Scientist: The target is a bacterial protein-tyrosine-phosphatase, possibly a single domain of it: MKVLFLCTGNYYRSRFAECLFNALAEKEGLSWRADSRGLATERGVNNVGPMSPYAVKKLKELDISIVGGDRFPRQASPEDFVAAEKIIALDESEHRPLMIERFPEWAEAIEYWLIHDIDKTSPELALGEIERRVRELIKARV

The starting design is an 82-residue minibinder: DLETARRRLEAASSDEFQANRKLGVALLMLRKVEKSGDEGNEKKRKRAEKRVEILKKRHGRFLRAFETARRRYAEAVRRENQ

Predicted complex (target, then binder):
Amino acid sequence: MKVLFLCTGNYYRSRFAECLFNALAEKEGLSWRADSRGLATERGVNNVGPMSPYAVKKLKELDISIVGGDRFPRQASPEDFVAAEKIIALDESEHRPLMIERFPEWAEAIEYWLIHDIDKTSPELALGEIERRVRELIKARV
Amino acid sequence: DLETARRRLEAASSDEFQANRKLGVALLMLRKVEKSGDEGNEKKRKRAEKRVEILKKRHGRFLRAFETARRRYAEAVRRENQ
Repeated sequence: MKVLFLCTGNYYRSRFAECLFNALAEKEGLSWRADSRGLATERGVNNVGPMSPYAVKKLKELDISIVGGDRFPRQASPEDFVAAEKIIALDESEHRPLMIERFPEWAEAIEYWLIHDIDKTSPELALGEIERRVRELIKARV
Repeated sequence: DLETARRRLEAASSDEFQANRKLGVALLMLRKVEKSGDEGNEKKRKRAEKRVEILKKRHGRFLRAFETARRRYAEAVRRENQ
């Protein structure tokens, strides 16, 4: 199974979800994989480095090796949506408008969660909720 | 400078968006032709495939230009904040 996680910048939330999903799927012996993209990576002008320190810290706390930690944010393309079997946008309040504007053919076809960015929710709460939802995805398929 | 980098990013974002939309429509059209299963539509399928290939190459160029402009703008913002 191919899963695509989306957030705005592909720096923080979707990168964490991708890394966590892949680590858990590997641990369970599943051939499942996740990737991630940003719906508006141009908005991440103040982001330093390839990946959020909050995401890196949480993955280390979970004893998860970070594969591709030097990869900078990548903008979503139509090819990414066609290739994915499951597409999850992490914050409907923020990402549904972006999907309608930029990828209208998929805006009603994808799954939306409601996990806010750091301006509204602490990293501990946001990453904790992502972890819970990702573990549920893996558990439901085992 | 910052203003120049911002304008270049806006232009590259607009170009990438337009190429993105054309590719998205072409991909969905190809999928519809493939799912129809109509044996007599081989020419239609080949035309749809060719259009996707053309638009993939075009979009790829605009996507790379967008990513470069994004990097340049981020660098300009960091310099301005010094």

How does it sit on the target?

Colleague: Every structure and binding effect here is computed rather than measured. In the binder's first helix, Leu9 rests on target Glu42, Phe17 on Arg102, and Asn20 on Pro78 and Phe103. Binder Leu23 and Leu27 cover the target's Pro78, Glu79 and Val82, while Arg21 and Leu28 meet target Glu105. In the second helix, Lys56 pairs with target Glu79, and Leu63, Phe66 and Arg70 span the target's Gln75, Pro73, Thr41 and Glu42. Binder Tyr73 and Val77 lie against target Val45.

Scientist: The first candidate is L27V+A74E. Binder Leu27 rests on target Pro78 and Val82, and Ala74 grazes Val45. Does predicted binding get worse or better?

Colleague: Much worse, most likely. No reliable bound arrangement emerges. Valine may be too short for that nonpolar patch, or glutamate may be unwelcome beside target Val45. The starting sequence remains the working design.

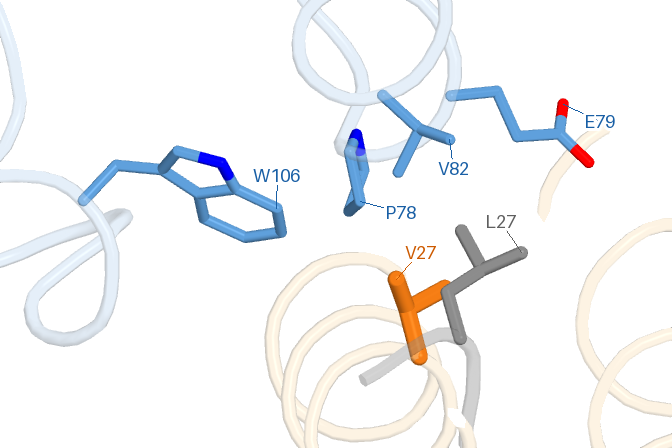
L27V near target Pro78, Glu79, Val82 and Trp106, with the old side chain gray, the new one orange and target residues blue. Here and below, any dashes link polar atoms that lie close in one sampled model; a bond that most other predictions lack is treated as absent in the text.

Scientist: Evaluate L27V+F66L, which changes the same leucine along with binder Phe66, whose ring lies against target Glu42 and Gln75.

Colleague: Predicted affinity decreases sharply, and the binder cannot be placed with confidence. Both side chains stay hydrophobic but shrink, so size and shape may matter at either site.

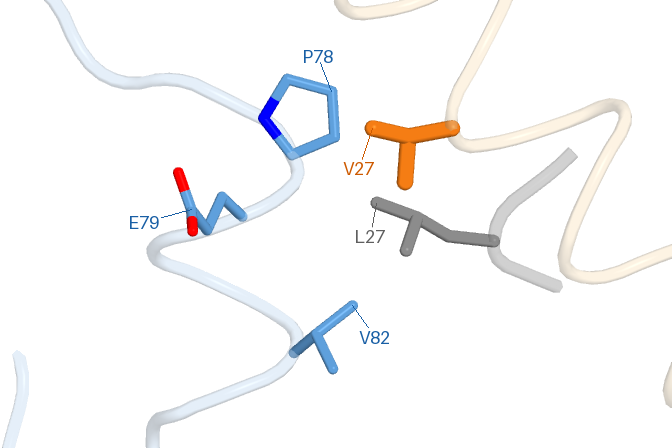
L27V beside target Pro78, Glu79 and Val82.

Scientist: Binder Leu28 touches target Glu105, and Phe66 covers Glu42 and Gln75. Is binding preserved, improved or reduced following L28A+F66V?

Colleague: Greatly reduced, in the prediction, with no dependable complex to inspect. Trimming a side chain on each helix plausibly removes too much packing surface, though I can't divide the blame.

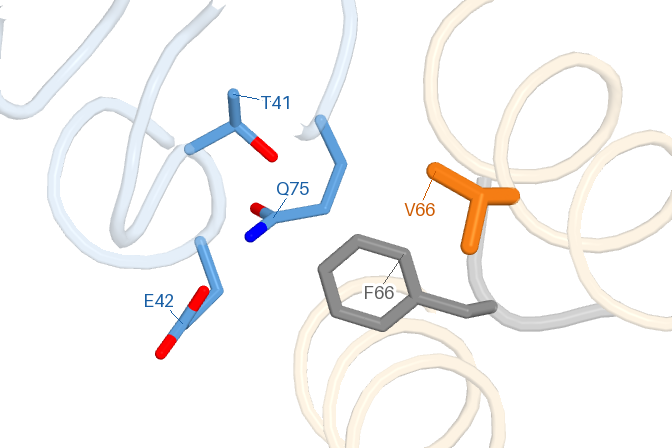
F66V with target Thr41, Glu42 and Gln75.

Scientist: I'm deciding whether to order F17S+L27V. Binder Phe17 leans on target Arg102, and Leu27 on Pro78 and Val82. Is it better or worse than the working design?

Colleague: Far worse; modelled binding drops, and the binder's position is uncertain. Serine cannot replace a ring lying along an arginine, but the recurring L27V is also a suspect.

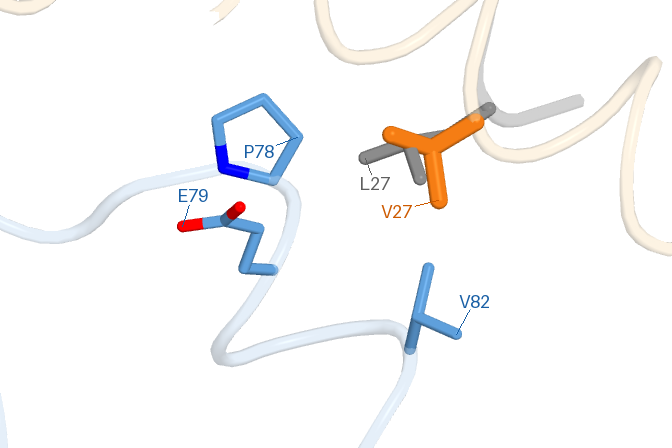
L27V and the target's Pro78, Glu79 and Val82.

Scientist: Binder Glu10 has no lasting target contact, and Gly24 just brushes target Pro78 and Trp106. How's binding affected by E10D+G24A?

Colleague: Positively, by the prediction, so this becomes the working design. Asp10 still has no steady partner, while Ala24 nestles against Pro78 and Trp106. Its methyl group probably fills a small gap, and alanine favors a helix more than glycine does. That makes G24A the likelier contributor, although it isn't tested alone.

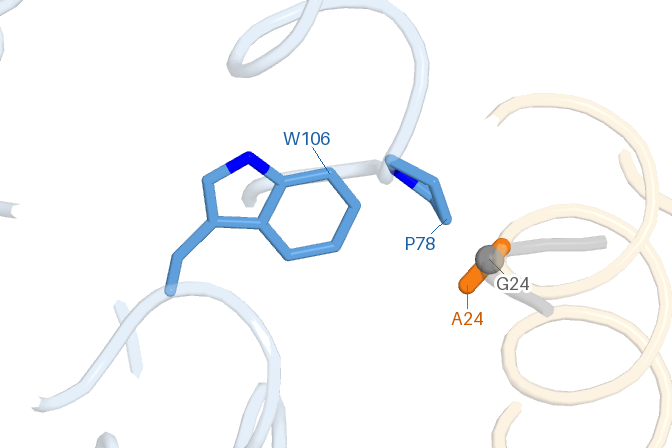
G24A next to target Pro78 and Trp106.

Scientist: Binder Leu63 contacts target Gln75. Binder Arg70 lies on target Thr41 and Glu42, hydrogen bonding to Thr41 and the Pro73 backbone. Is L63F+R70M expected to enhance or reduce affinity?

Colleague: It's expected to reduce it greatly. Phe63 still meets Gln75, and Met70 touches Thr41, Glu42 and Val45, but the hydrogen bonds are gone. Nonpolar contact seems a poor substitute for them, though the bulkier Phe63 could also cost something.

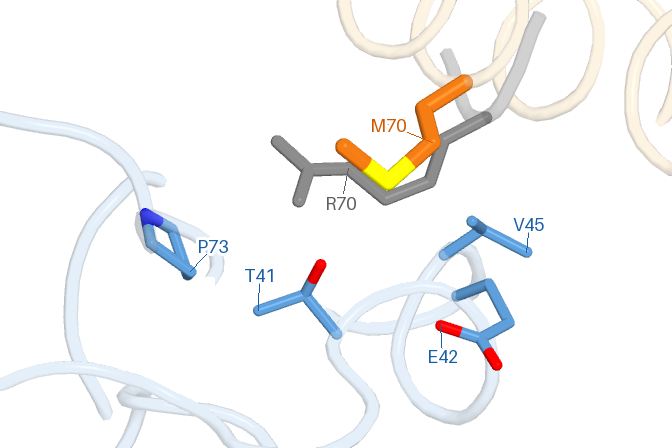
R70M among target Thr41, Glu42, Val45 and Pro73.

Scientist: A24G+R70Q changes that same arginine and the binder alanine lying on target Pro78 and Trp106. Does predicted binding get worse or better?

Colleague: Much worse, most likely, with no trustworthy placement. The starting design docks with glycine at 24, so suspicion falls more on glutamine, which is uncharged and may be too short to reach arginine's partners.

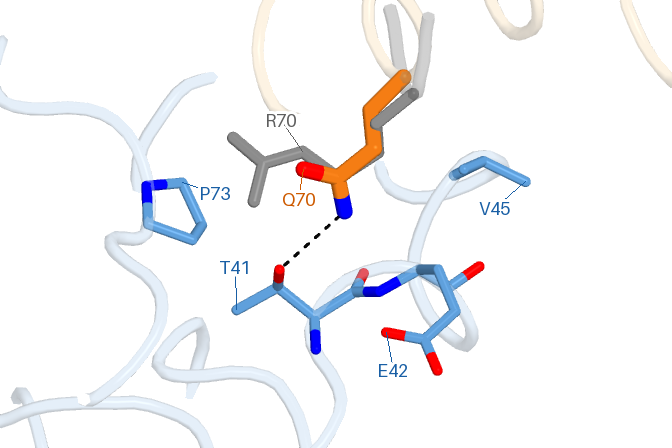
R70Q with target Thr41, Glu42, Val45 and Pro73.

Scientist: Evaluate S13L+N81R. Binder Ser13 has no consistent partner, and Asn81 only skims target Asn46.

Colleague: Computed affinity increases, and both mutations join the working design. Leu13 now lies against target Glu42, and Arg81 hydrogen bonds to Asn46. The longer side chains appear to extend the interface at its edge, with leucine presumably covering the carbon stretch of the glutamate. Either or both could supply the gain.

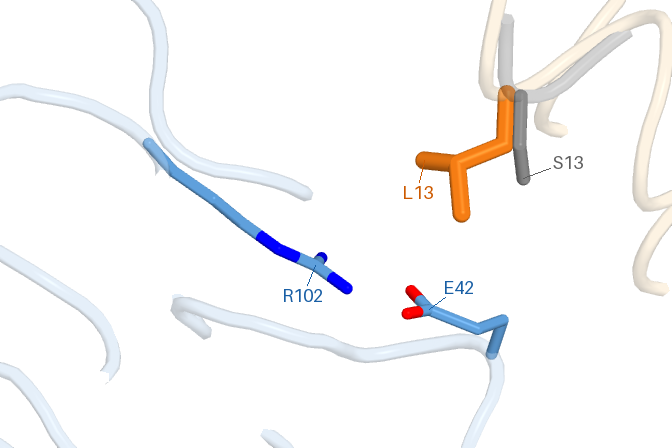
S13L near target Glu42 and Arg102.

Scientist: Binder Phe17 contacts target Arg102, and Leu28 now touches both Glu105 and Trp106. Is binding preserved, improved or reduced following F17L+L28V?

Colleague: Preserved, as modelled, so the working design stays. Leu17 keeps Arg102, while Val28 keeps Glu105 but loses Trp106. Binder Asn20 regains its contact with target Phe103. Somewhat smaller hydrophobic residues seem adequate here.

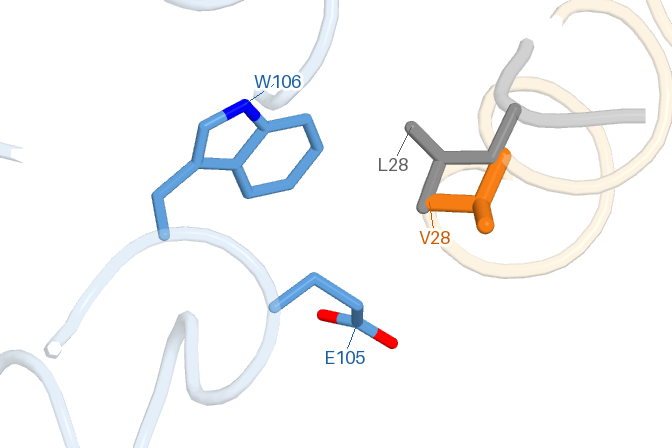
L28V beside target Glu105 and Trp106.

Scientist: Suppose I order S14K+V77I. Binder Ser14 makes no stable contact, and Val77 in the working design only grazes target Asn46. Better or worse?

Colleague: Neither; predicted binding is about the same, and the mutations aren't kept. Lys14 finds no steady partner, while binder Ile77 and Ala74 settle on target Val45. That extra packing apparently adds little.

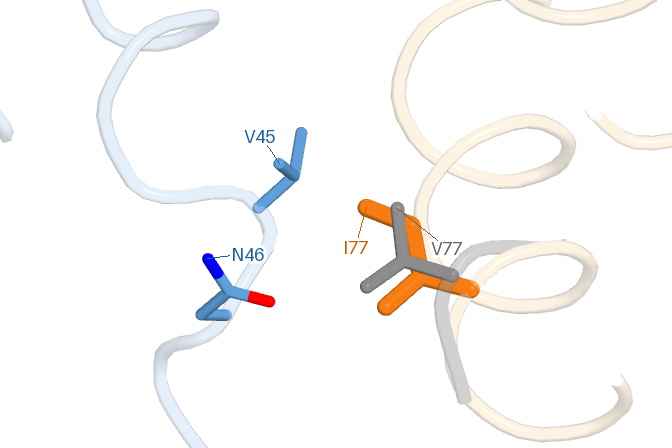
V77I with target Val45 and Asn46.

Scientist: Binder Leu28 rests on target Glu105 and Trp106, and Lys56 lies against Glu79 in a salt bridge. How's binding affected by L28V+K56A?

Colleague: Very negatively, in the prediction. Val28 retains only Glu105, and Ala56 hardly reaches Glu79. Binder Leu9 also loses target Glu42, Ala24 loses Trp106, and Arg21 loses a hydrogen bond to the Arg102 backbone. Since L28V is tolerated alongside F17L, leaving Glu79 without its polar partner is the likelier cause.

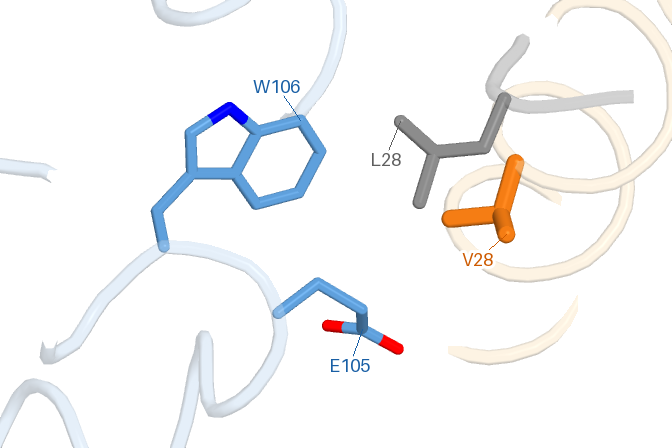
L28V and the target's Glu105 and Trp106.

Scientist: F17L+V77I alters the binder's ring on target Arg102 and its valine near target Asn46. Is it expected to be enhancing or reducing?

Colleague: Expected to be neither, so it isn't adopted. Leu17 holds Arg102, binder Ile77 and Ala74 meet target Val45, and Asn20 meets Phe103. Binder Arg21 loses its hydrogen bond to the Arg102 backbone, so gains and losses may cancel.

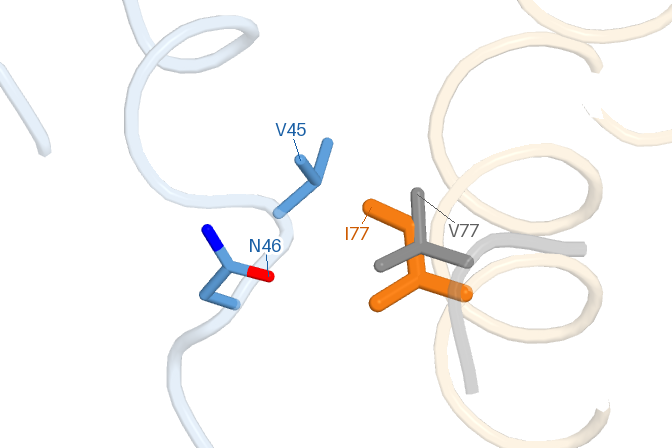
V77I near target Val45 and Asn46.

Scientist: Binder Lys56 pairs with target Glu79, and His59 lightly touches Ser77 and Pro78. Does predicted binding get worse or better with K56S+H59Y?

Colleague: Most likely neither, and the working design stands. Ser56 hydrogen bonds to Glu79 and Tyr59 rests on Ser77, while binder Leu63 loses target Gln75. The salt bridge therefore looks replaceable, perhaps because serine still offers a polar partner, perhaps because tyrosine compensates.

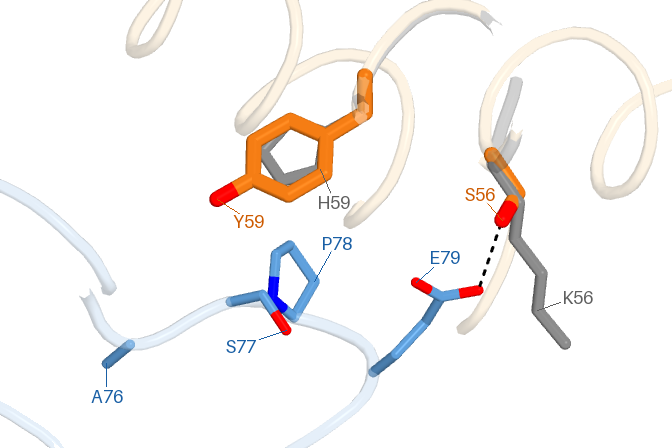
K56S+H59Y with target Ala76, Ser77, Pro78 and Glu79.

Scientist: Evaluate H59Q+E67Q. Binder His59 skims target Ser77 and Pro78, and Glu67 has no regular contact.

Colleague: There's no discernible effect on computed affinity, so neither carries forward. Both glutamines remain as peripheral as the residues they replace, which may be why. Elsewhere, binder Ala24 gains target Glu105, and Leu23 loses Glu79.

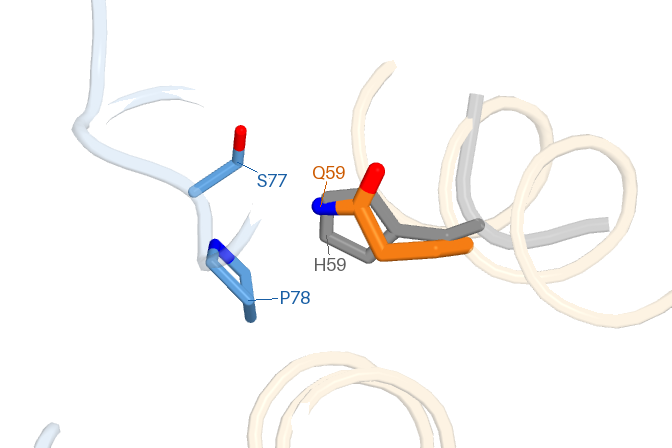
H59Q beside target Ser77 and Pro78.

Scientist: Binder Arg21 forms a salt bridge with target Glu105, lies on Pro104 and hydrogen bonds to the Arg102 backbone. Binder Phe66 covers target Glu42 and Gln75. Is binding preserved, improved or reduced following R21P+F66S?

Colleague: Reduced, as modelled. Pro21 scarcely reaches Glu105, and Ser66 has no lasting contact. Binder Asn20 picks up target Phe103 and the Arg102 backbone, and Ala24 trades Pro78 for Glu105, while Leu23 loses Glu79 and Leu28 loses Glu105. Either side chain's lost interactions could explain the drop, and proline may also distort the helix.

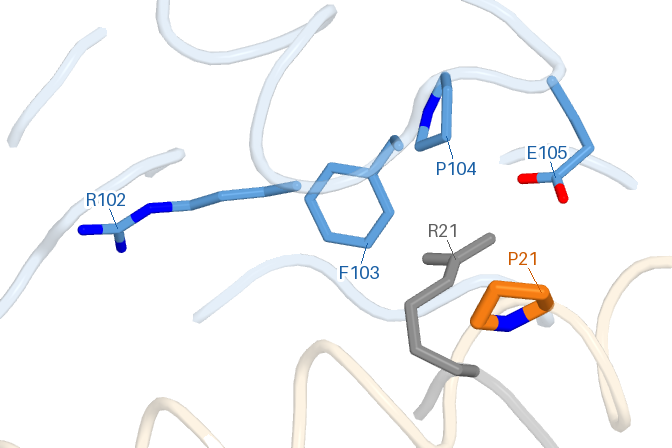
R21P with target Arg102, Phe103, Pro104 and Glu105.

Scientist: I'm considering L27V+K56S. Binder Leu27 now contacts target Pro78, Glu79 and Val82, and Lys56 bridges to Glu79. Better or worse than the working design?

Colleague: Far worse; predicted binding drops, and no convincing complex forms. K56S is tolerated alongside H59Y, whereas every candidate with L27V fares badly. Valine's shorter reach and weaker helix preference are plausible reasons, though it never appears alone.

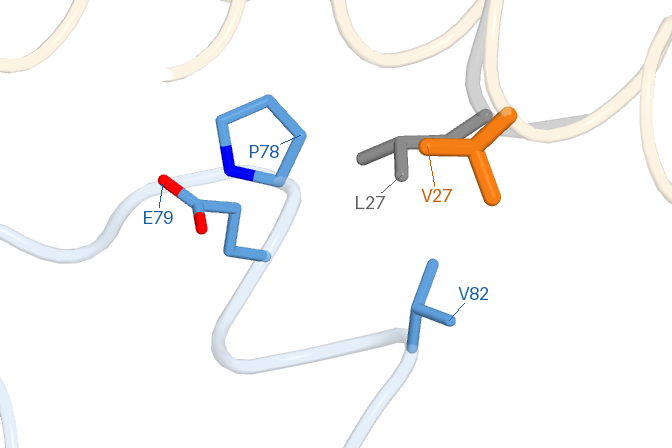
L27V laid onto the earlier design's pose, beside target Pro78, Glu79 and Val82.

Scientist: Which design comes out best overall?

Colleague: The one carrying E10D+S13L+G24A+N81R, with a confidently modelled interface and far better predicted binding than the start: DLETARRRLDAALSDEFQANRKLAVALLMLRKVEKSGDEGNEKKRKRAEKRVEILKKRHGRFLRAFETARRRYAEAVRRERQ

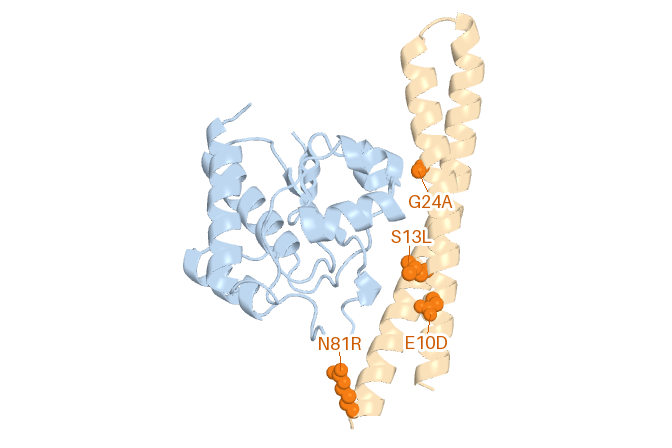
The whole final complex, with the target pale blue, the binder pale orange and side chains that differ from the start as orange spheres.

Scientist: What does this target want from a binder?

Colleague: The predictions favor close nonpolar packing around target Pro78, with leucine at binder position 27 and alanine at 24. Around that, they favor Arg70 hydrogen bonding to target Thr41 and Pro73, a polar partner at 56 for target Glu79, Arg21 pairing with target Glu105, and Phe66 over target Glu42 and Gln75. Binder Leu13 and Arg81 together add useful reach toward target Glu42 and Asn46.

Binder positions 17, 28 and 77 accept modest hydrophobic swaps, and 14, 59 and 67 tolerate the replacements tried, without benefit. Because the mutations come in pairs, individual roles remain inferences. Still, the predictions argue against shortening Leu27, shrinking Phe66, replacing Arg70, putting alanine at 56 or introducing proline at 21.